Minibinder edits against a DUF4440 domain-containing protein from Burkholderiales

Target sequence: MKDPRALKATQALMTSADETEASFYDAMRHGDVDRVMACWAEDEEIACVSPGGPRTVGTVAVRAAFAATLVAGPVHITIEHVRRMETAVCAVHHVTEKVQAMTSEGLQTAFVIATNVYLRTPQGWRMVAHHASAGMPQDLPDISEPHSTLH

Starting binder: RRRRRRRRRRRRRRRRRLRRRARRTVRLMREAGYSDEQIKLFEKIAEAALNSKSKAEFKAEVRRLLRESGLNISRAIFYAIIYFEKYFDQ

Predicted starting complex, target first:
């Protein structure tokens, strides 16, 4: 008899783009670069662009980009307003990323817009592109508040 | 007294942790291909964290640095600021 845990792990092969996307953002929320990269295809042409960052191409460079972002640890990130275009083998999701952090001044929120592209592979659906930019001016934390300089 | 000595030890440990984290972040930003300007901005923000005596002083210095740079804040720098603020709460 095969190990039931191994069978269950095999069944969690990212059977849809939505499952892969949920896993990607969960990995981001846990600050887990290895789990982030497990959501990605291994290919010399995968690409990632984050706000204020360079375009990175290929698994090594993409990993370095996420490692730089997540070096401080986990961040509370969720997605909303998901718009989907899908075929049997390709999914394009346009999302708004809501990034939250609890600070001494309360909950701070920033918004980032992103386009995520997924391909179906024999190993399951995998991310091949993540392109993100700042959404609106209020998507960045407001650290220019005058009272924040008072102590 | 004993409380002053504990504060100095805590600050020294915090400085070592922050410095180690900052060096790792710079290395990762270089590996990812961030511009020299983005890396210099991060380094200045990290130095502000190391030298500030309070969260308020740190936030004021970060605001000044961001205004002077004129750069769009990168995701890596945004999260680093959140991380550095958190360490003033310890």
């Amino acid at each position: 008899m095969k190990d039931p845990r191994a069978l269950k792990a095999t069944q969690a092969l990212m059977t849809s783009a939505d499952e892969t996307e949920a896993s990607f953002y969960d990995a981001m929320r846990h600050g887990d670069v290895d789990r982030v990269m497990a959501c990605w295809a291994e290919d010399e042409e995968i690409a990632c662009v984050s706000p204020g960052g360079p375009r990175t191409v290929g698994t090594v460079a993409v990993r370095a980009a996420f490692a730089a972002t997540l070096v401080a640890g986990p961040v509370h990130i969720t997605i909303e307003h998901v718009r989907r275009m899908e075929t049997a083998v390709c999914a394009v999701h346009h999302v708004t990323e809501k990034v939250q952090a609890m600070t001494s001044e309360g909950l701070q929120t920033a918004f980032v817009i992103a386009t995520n592209v997924y391909l179906r592979t024999p190993q399951g659906w995998r991310m091949v592109a993540h392109h993100a930019s700042a959404g609106m001016p209020q998507d960045l934390p407001d650290i220019s508040e005058p009272h924040s300089t008072l102590h | 007294r004993r409380r002053r000595r504990r504060r100095r030890r805590r600050r020294r440990r915090r400085r070592r942790r922050l410095r180690r984290r900052a060096r790792r972040t710079v290395r990762l930003m270089r590996e990812a291909g961030y511009s020299d300007e983005q890396i210099k901005l991060f380094e200045k923000i990290a130095e502000a964290a190391l030298n500030s005596k309070s969260k308020a002083e740190f936030k004021a210095e970060v605001r000044r640095l961001l205004r002077e740079s004129g750069l769009n804040i990168s995701r890596a720098i945004f999260y680093a600021i959140i991380y550095f603020e958190k360490y003033f709460d310890q």

All structures and binding effects described here were inferred by computation, not observed in experiments.

Trial 1. R63→N: predicted binding held steady versus the starting design. R63, in the binder's third helix, had no consistent contact with the target. The variant could not be placed on the target with confidence, so the tie was uncertain, and R63 stayed.

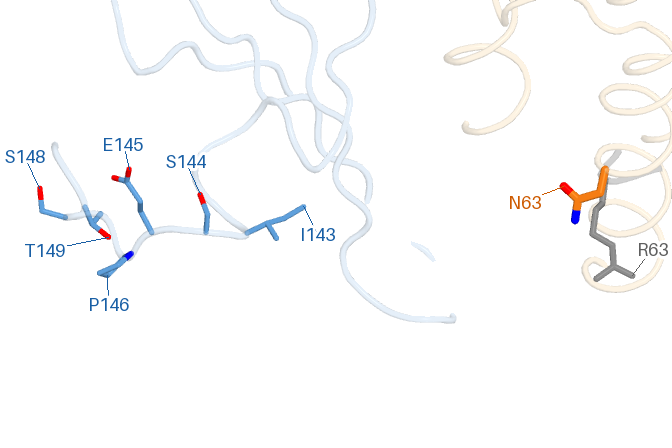
R63→N with target residues I143 to P146, showing the old side chain in gray, the new one in orange and the target's residues in blue. Each close-up shows one of several predicted models, with close polar atoms joined by dashes; some don't hold up in repeat predictions, and the text doesn't count them.

Trial 2. Relative to the starting design, R24→L made the predicted interaction much stronger. Both side chains lay against target V71 from the binder's first helix, although binder T25 lost its contact with that valine. Leucine probably suited the nonpolar surface better than a flexible, charged arginine. The edit was carried forward.

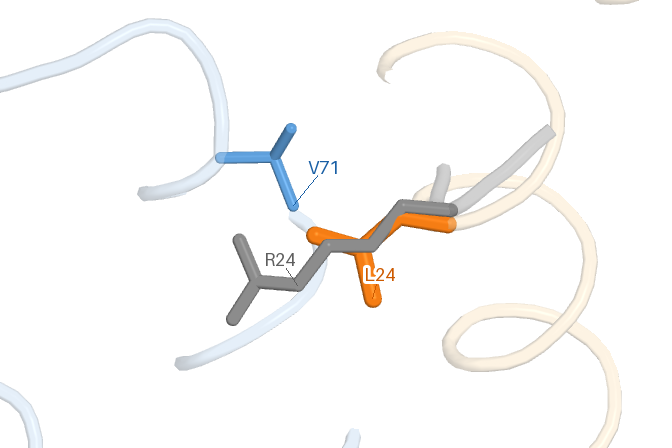
R24→L with target V71.

Trial 3. Carrying K59→L, the modelled complex appeared far less stable than the best design so far. K59, in the binder's third helix, had formed a salt bridge with target E105, whereas leucine found no lasting partner. Losing the charge pair was the likely cost, and K59 was retained.

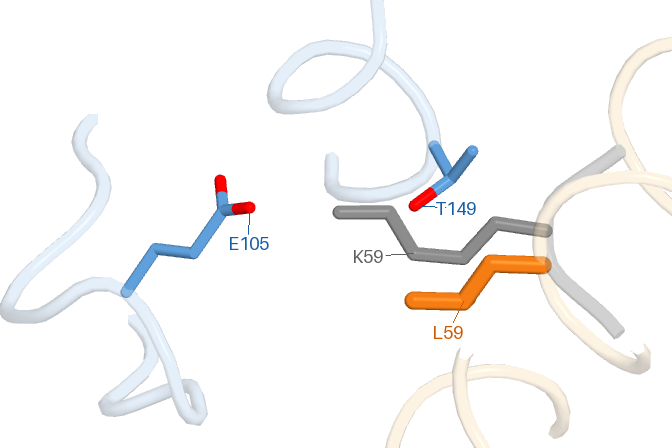
K59→L with target E105 and T149.

Trial 4. D89→E weakened predicted binding compared with the best design so far. Near the binder's C-terminus, D89 had only grazed target S104. The longer glutamate rested against that serine and hydrogen-bonded to its backbone, so the contacts did not explain the decline. The edit was dropped.

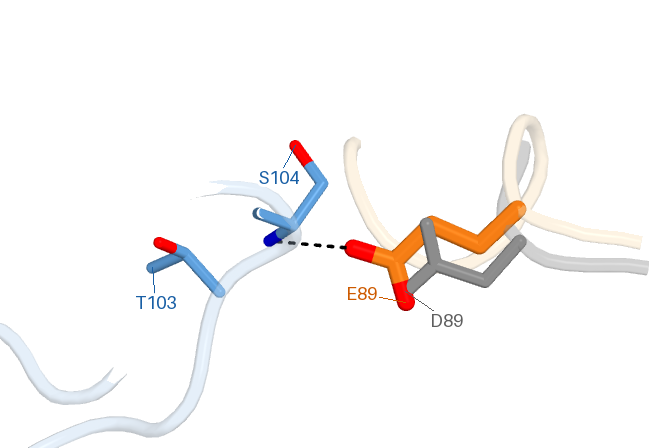
D89→E with target T103 and S104.

Trial 5. In the presence of R75→L, predicted binding appeared enhanced over the best design so far. At the start of the binder's fourth helix, leucine preserved the backbone-to-backbone hydrogen bond with target P51 and the contact with target T69. It gave up arginine's packing against P51 and its salt bridge to target E97. A nonpolar side chain may have fitted here because the salt bridge did not repay the cost of shielding a charge from water. L75 was adopted.

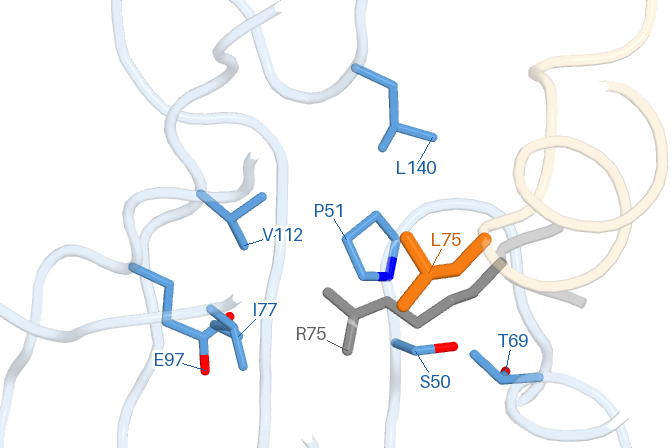
R75→L with target P51, T69 and E97.

Trial 6. With R63→N, now made in the updated binder, the predicted interaction was essentially undisturbed. This time R63 had leaned on target S144, while asparagine made no regular contact. That touch apparently contributed little, and the best design so far was unchanged.

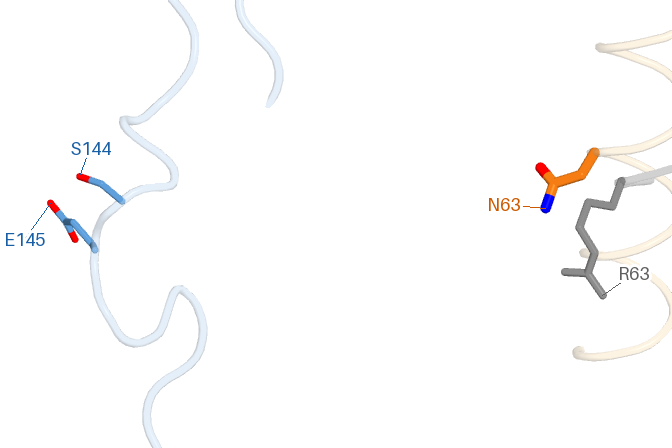
R63→N with target S144 and E145.

Trial 7. A76→L: predicted binding improved over the best design so far. Alanine, in the binder's fourth helix, had scarcely reached target A68 and T69, and leucine settled against both, probably filling spare room. Binder L28 also gained target A64, and binder Y79 gained target A101 and a hydrogen bond to the target's Q100 backbone. Binder R21 stopped packing against target V71. L76 was carried forward.

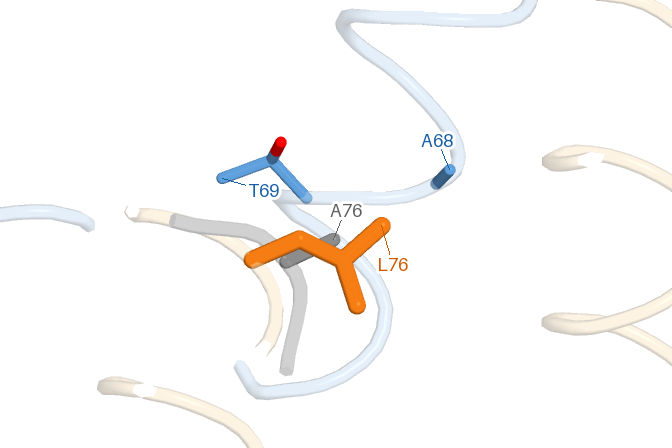
A76→L with target A68 and T69.

Trial 8. Y34→F and L76→Y together made the predicted interaction much weaker than in the best design so far. In the loop after the binder's first helix, F34 covered target G53 and P54 as tyrosine had, but Y76 lost leucine's hold on target A68 and T69. Binder Y79 lost target Q100 and A101, while binder I82 picked up A101. The ring at 76 may have been too bulky, though the missing hydroxyl at 34 could also have mattered. Neither edit was kept.

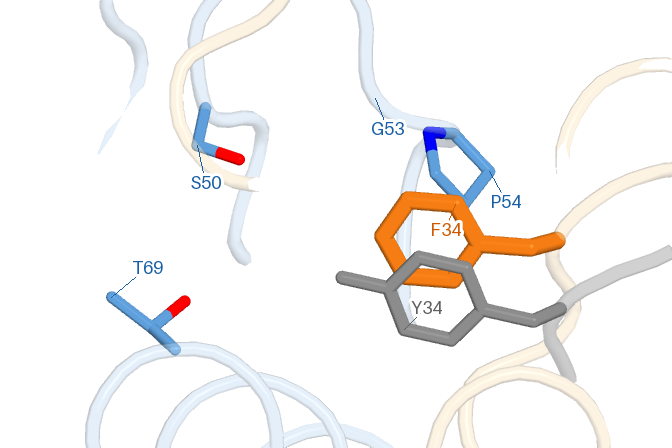
Y34→F with target G53 and P54.

Trial 9. Carrying I73→H and L75→Y, the modelled complex appeared less stable than the best design so far. Binder loop residue 73 only skimmed the target in either form. Y75 kept the backbone bond to target P51 and reached target V99, V112 and L140, but left T69. Binder L76 also lost T69, and binder Y79 lost its bond to target Q100. The larger ring may have displaced the fourth helix, but its effect could not be separated from the histidine's. Both edits were discarded.

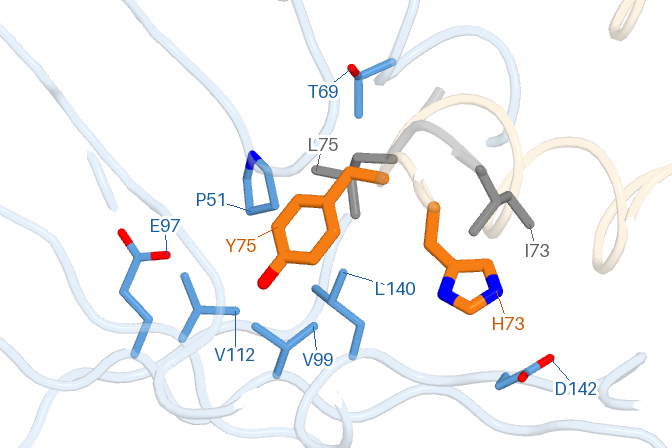
L75→Y and I73→H with target P51, T69, V99, V112 and L140.

Trial 10. F78→W had no clear effect on predicted binding. In the binder's fourth helix, tryptophan kept phenylalanine's contact with target A101 and extended to target A110, P141 and I143. Other contacts shifted both ways, with binder I82 gaining target A101 and binder L28 losing target A64. Gains and losses may have cancelled, and the best design so far kept F78.

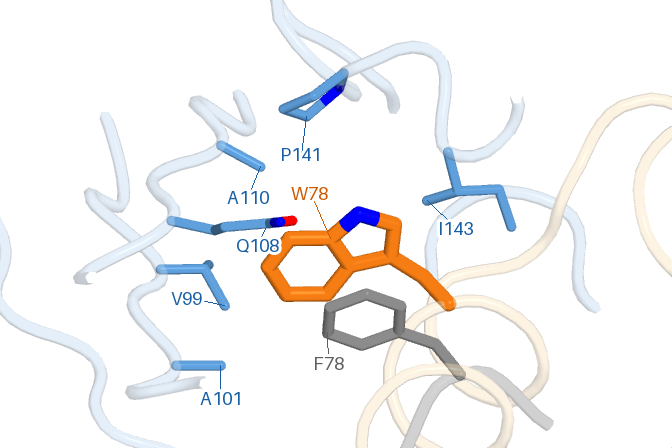
F78→W with target A101, A110, P141 and I143.

Trial 11. In the presence of Y79→K, predicted binding appeared unaffected. Tyrosine, midway along the binder's fourth helix, had touched target V75, V99 and A101 and bonded to the Q100 backbone. Lysine lay along target A72 and V75 and bonded to the P74 backbone instead. Binder R67 gained a salt bridge with target E145, while binder L76 lost target T69. The tie suggested that the ring was replaceable, but the best design so far kept Y79.

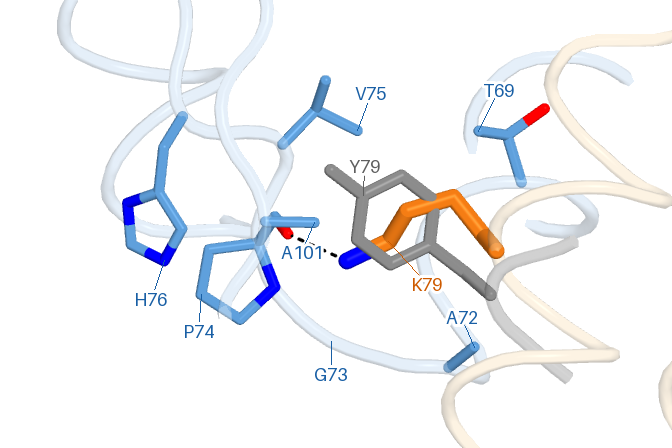
Y79→K with target A72, P74, V75 and A101.

Trial 12. With Q38→M, the predicted interaction stayed level with the best design so far. Glutamine, in the binder's second helix, had hydrogen-bonded to the backbone of target G52, which methionine merely brushed. That bond seemed to add little, perhaps because water could replace it. The edit was not taken up.

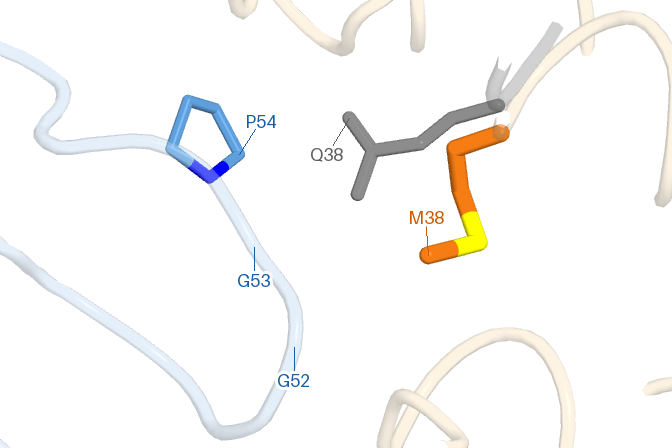
Q38→M with target G52, G53 and P54.

Trial 13. L75→I: predicted binding held steady versus the best design so far. Isoleucine kept both the backbone bond and the packing with target P51, but no longer met target T69. Either aliphatic shape appeared acceptable here, and L75 remained.

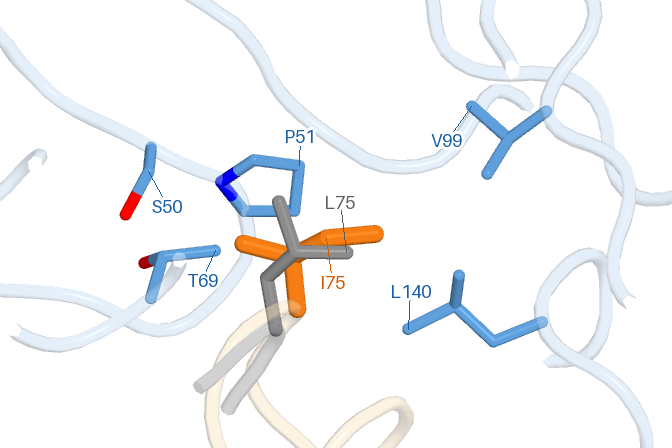
L75→I with target P51 and T69.

Trial 14. Relative to the best design so far, A32→R made the predicted interaction much weaker. A32, at the end of the binder's first helix, had nestled against target A64 and A65. The variant gave no reliable binding arrangement, so its contacts could not be read. A long, charged side chain probably had no room where the two helices met, and A32 was retained.

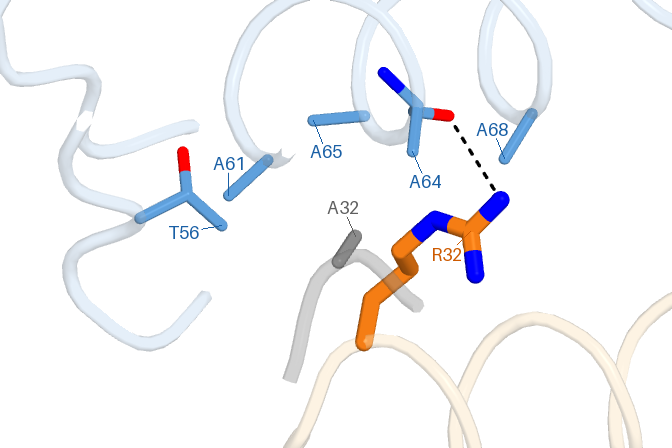
A32→R with target A61, A64 and A65.

Trial 15. Carrying K55→F, the modelled complex appeared far less stable than the best design so far. Lysine, in the binder's third helix, had lain against target S104, which phenylalanine hardly reached. Binder L76 lost target T69, binder F78 lost target A101, and binder R21 traded its hydrogen bond to target V71 for packing. A rigid, nonpolar ring may have suited this polar loop poorly and shifted the binder. K55 stayed.

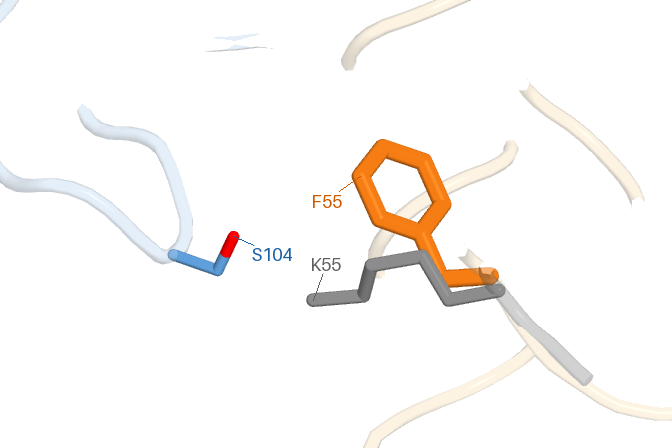
K55→F with target S104, the old binder laid onto the new pose.

Trial 16. S74→Q sharply weakened predicted binding compared with the best design so far. Both residues, in the loop before the binder's fourth helix, touched target G52, while contact with target A101 passed from binder Y79 to I82. These small changes did not account for so large a loss. Glutamine may have crowded the target loop, or capped the start of the helix less well than serine. The edit was dropped.

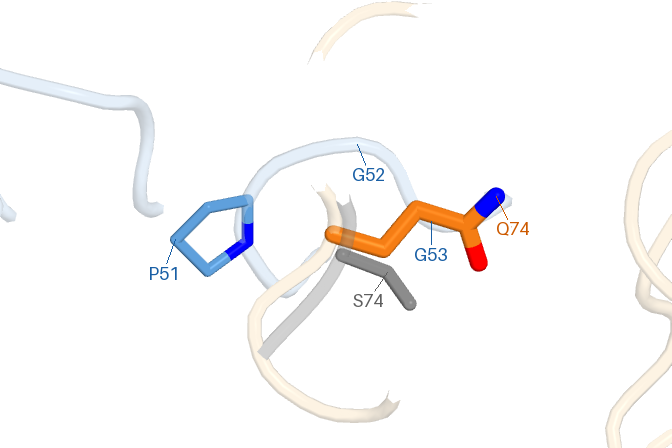
S74→Q with target P51, G52 and G53.

Trial 17. In the presence of Y79→N and I82→V, predicted binding appeared enhanced over the best design so far. N79 kept target V75 and hydrogen-bonded to the backbones of target T69 and G73, giving up tyrosine's contacts with V99, Q100 and A101. Binder residue 82 moved from target T103 to A101, binder F78 reached target V99, and binder Y83 met target G73. The smaller side chains may have let the fourth helix sit closer, though neither edit was tested alone. Both were kept.

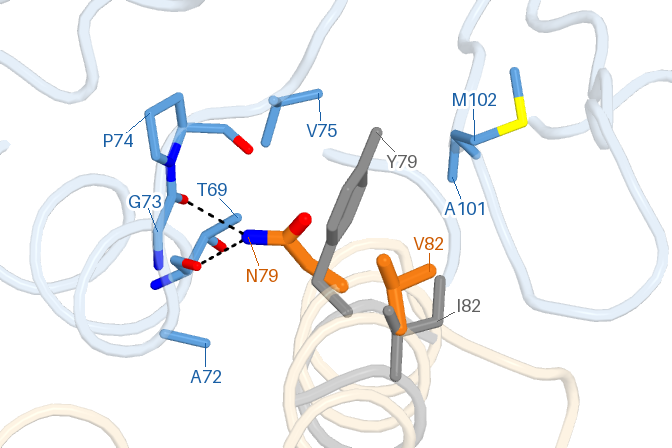
Y79→N and I82→V with target T69, G73, V75 and A101.

The best design overall carried R24→L, R75→L, A76→L, Y79→N and I82→V. It had a confidently modelled interface and was predicted to bind far better than the starting design.

Final binder: RRRRRRRRRRRRRRRRRLRRRARLTVRLMREAGYSDEQIKLFEKIAEAALNSKSKAEFKAEVRRLLRESGLNISLLIFNAIVYFEKYFDQ

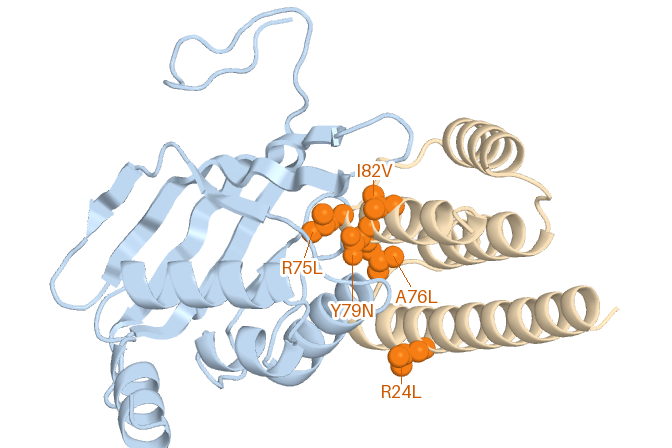
The whole final complex, with the target in pale blue, the binder in pale orange and the side chains that differ from the start as orange spheres.

The predictions favored a closely fitted, largely nonpolar interface carried by the binder's first and fourth helices. Against the target helix from A64 to V71, they favored leucine at binder positions 24 and 76 and a small alanine at 32, with L28 lying between. Binder position 75 did best with leucine or isoleucine, its backbone bonded to target P51. Farther along, the favored pairing was N79, bonding to target backbone at T69 and G73, with V82 against target A101. At the edges, the predictions favored keeping binder S74 beside target G52, K55 against target S104, and the positive charge of K59 opposite target E105.

The predictions argued against arginine at binder position 32, glutamine at 74, phenylalanine at 55, leucine at 59 and glutamate at 89. Tyrosine at 75 or 76 was also suspect, though each was tried only alongside another edit. Added contacts alone, as with W78 or E89, did not bring better predicted binding.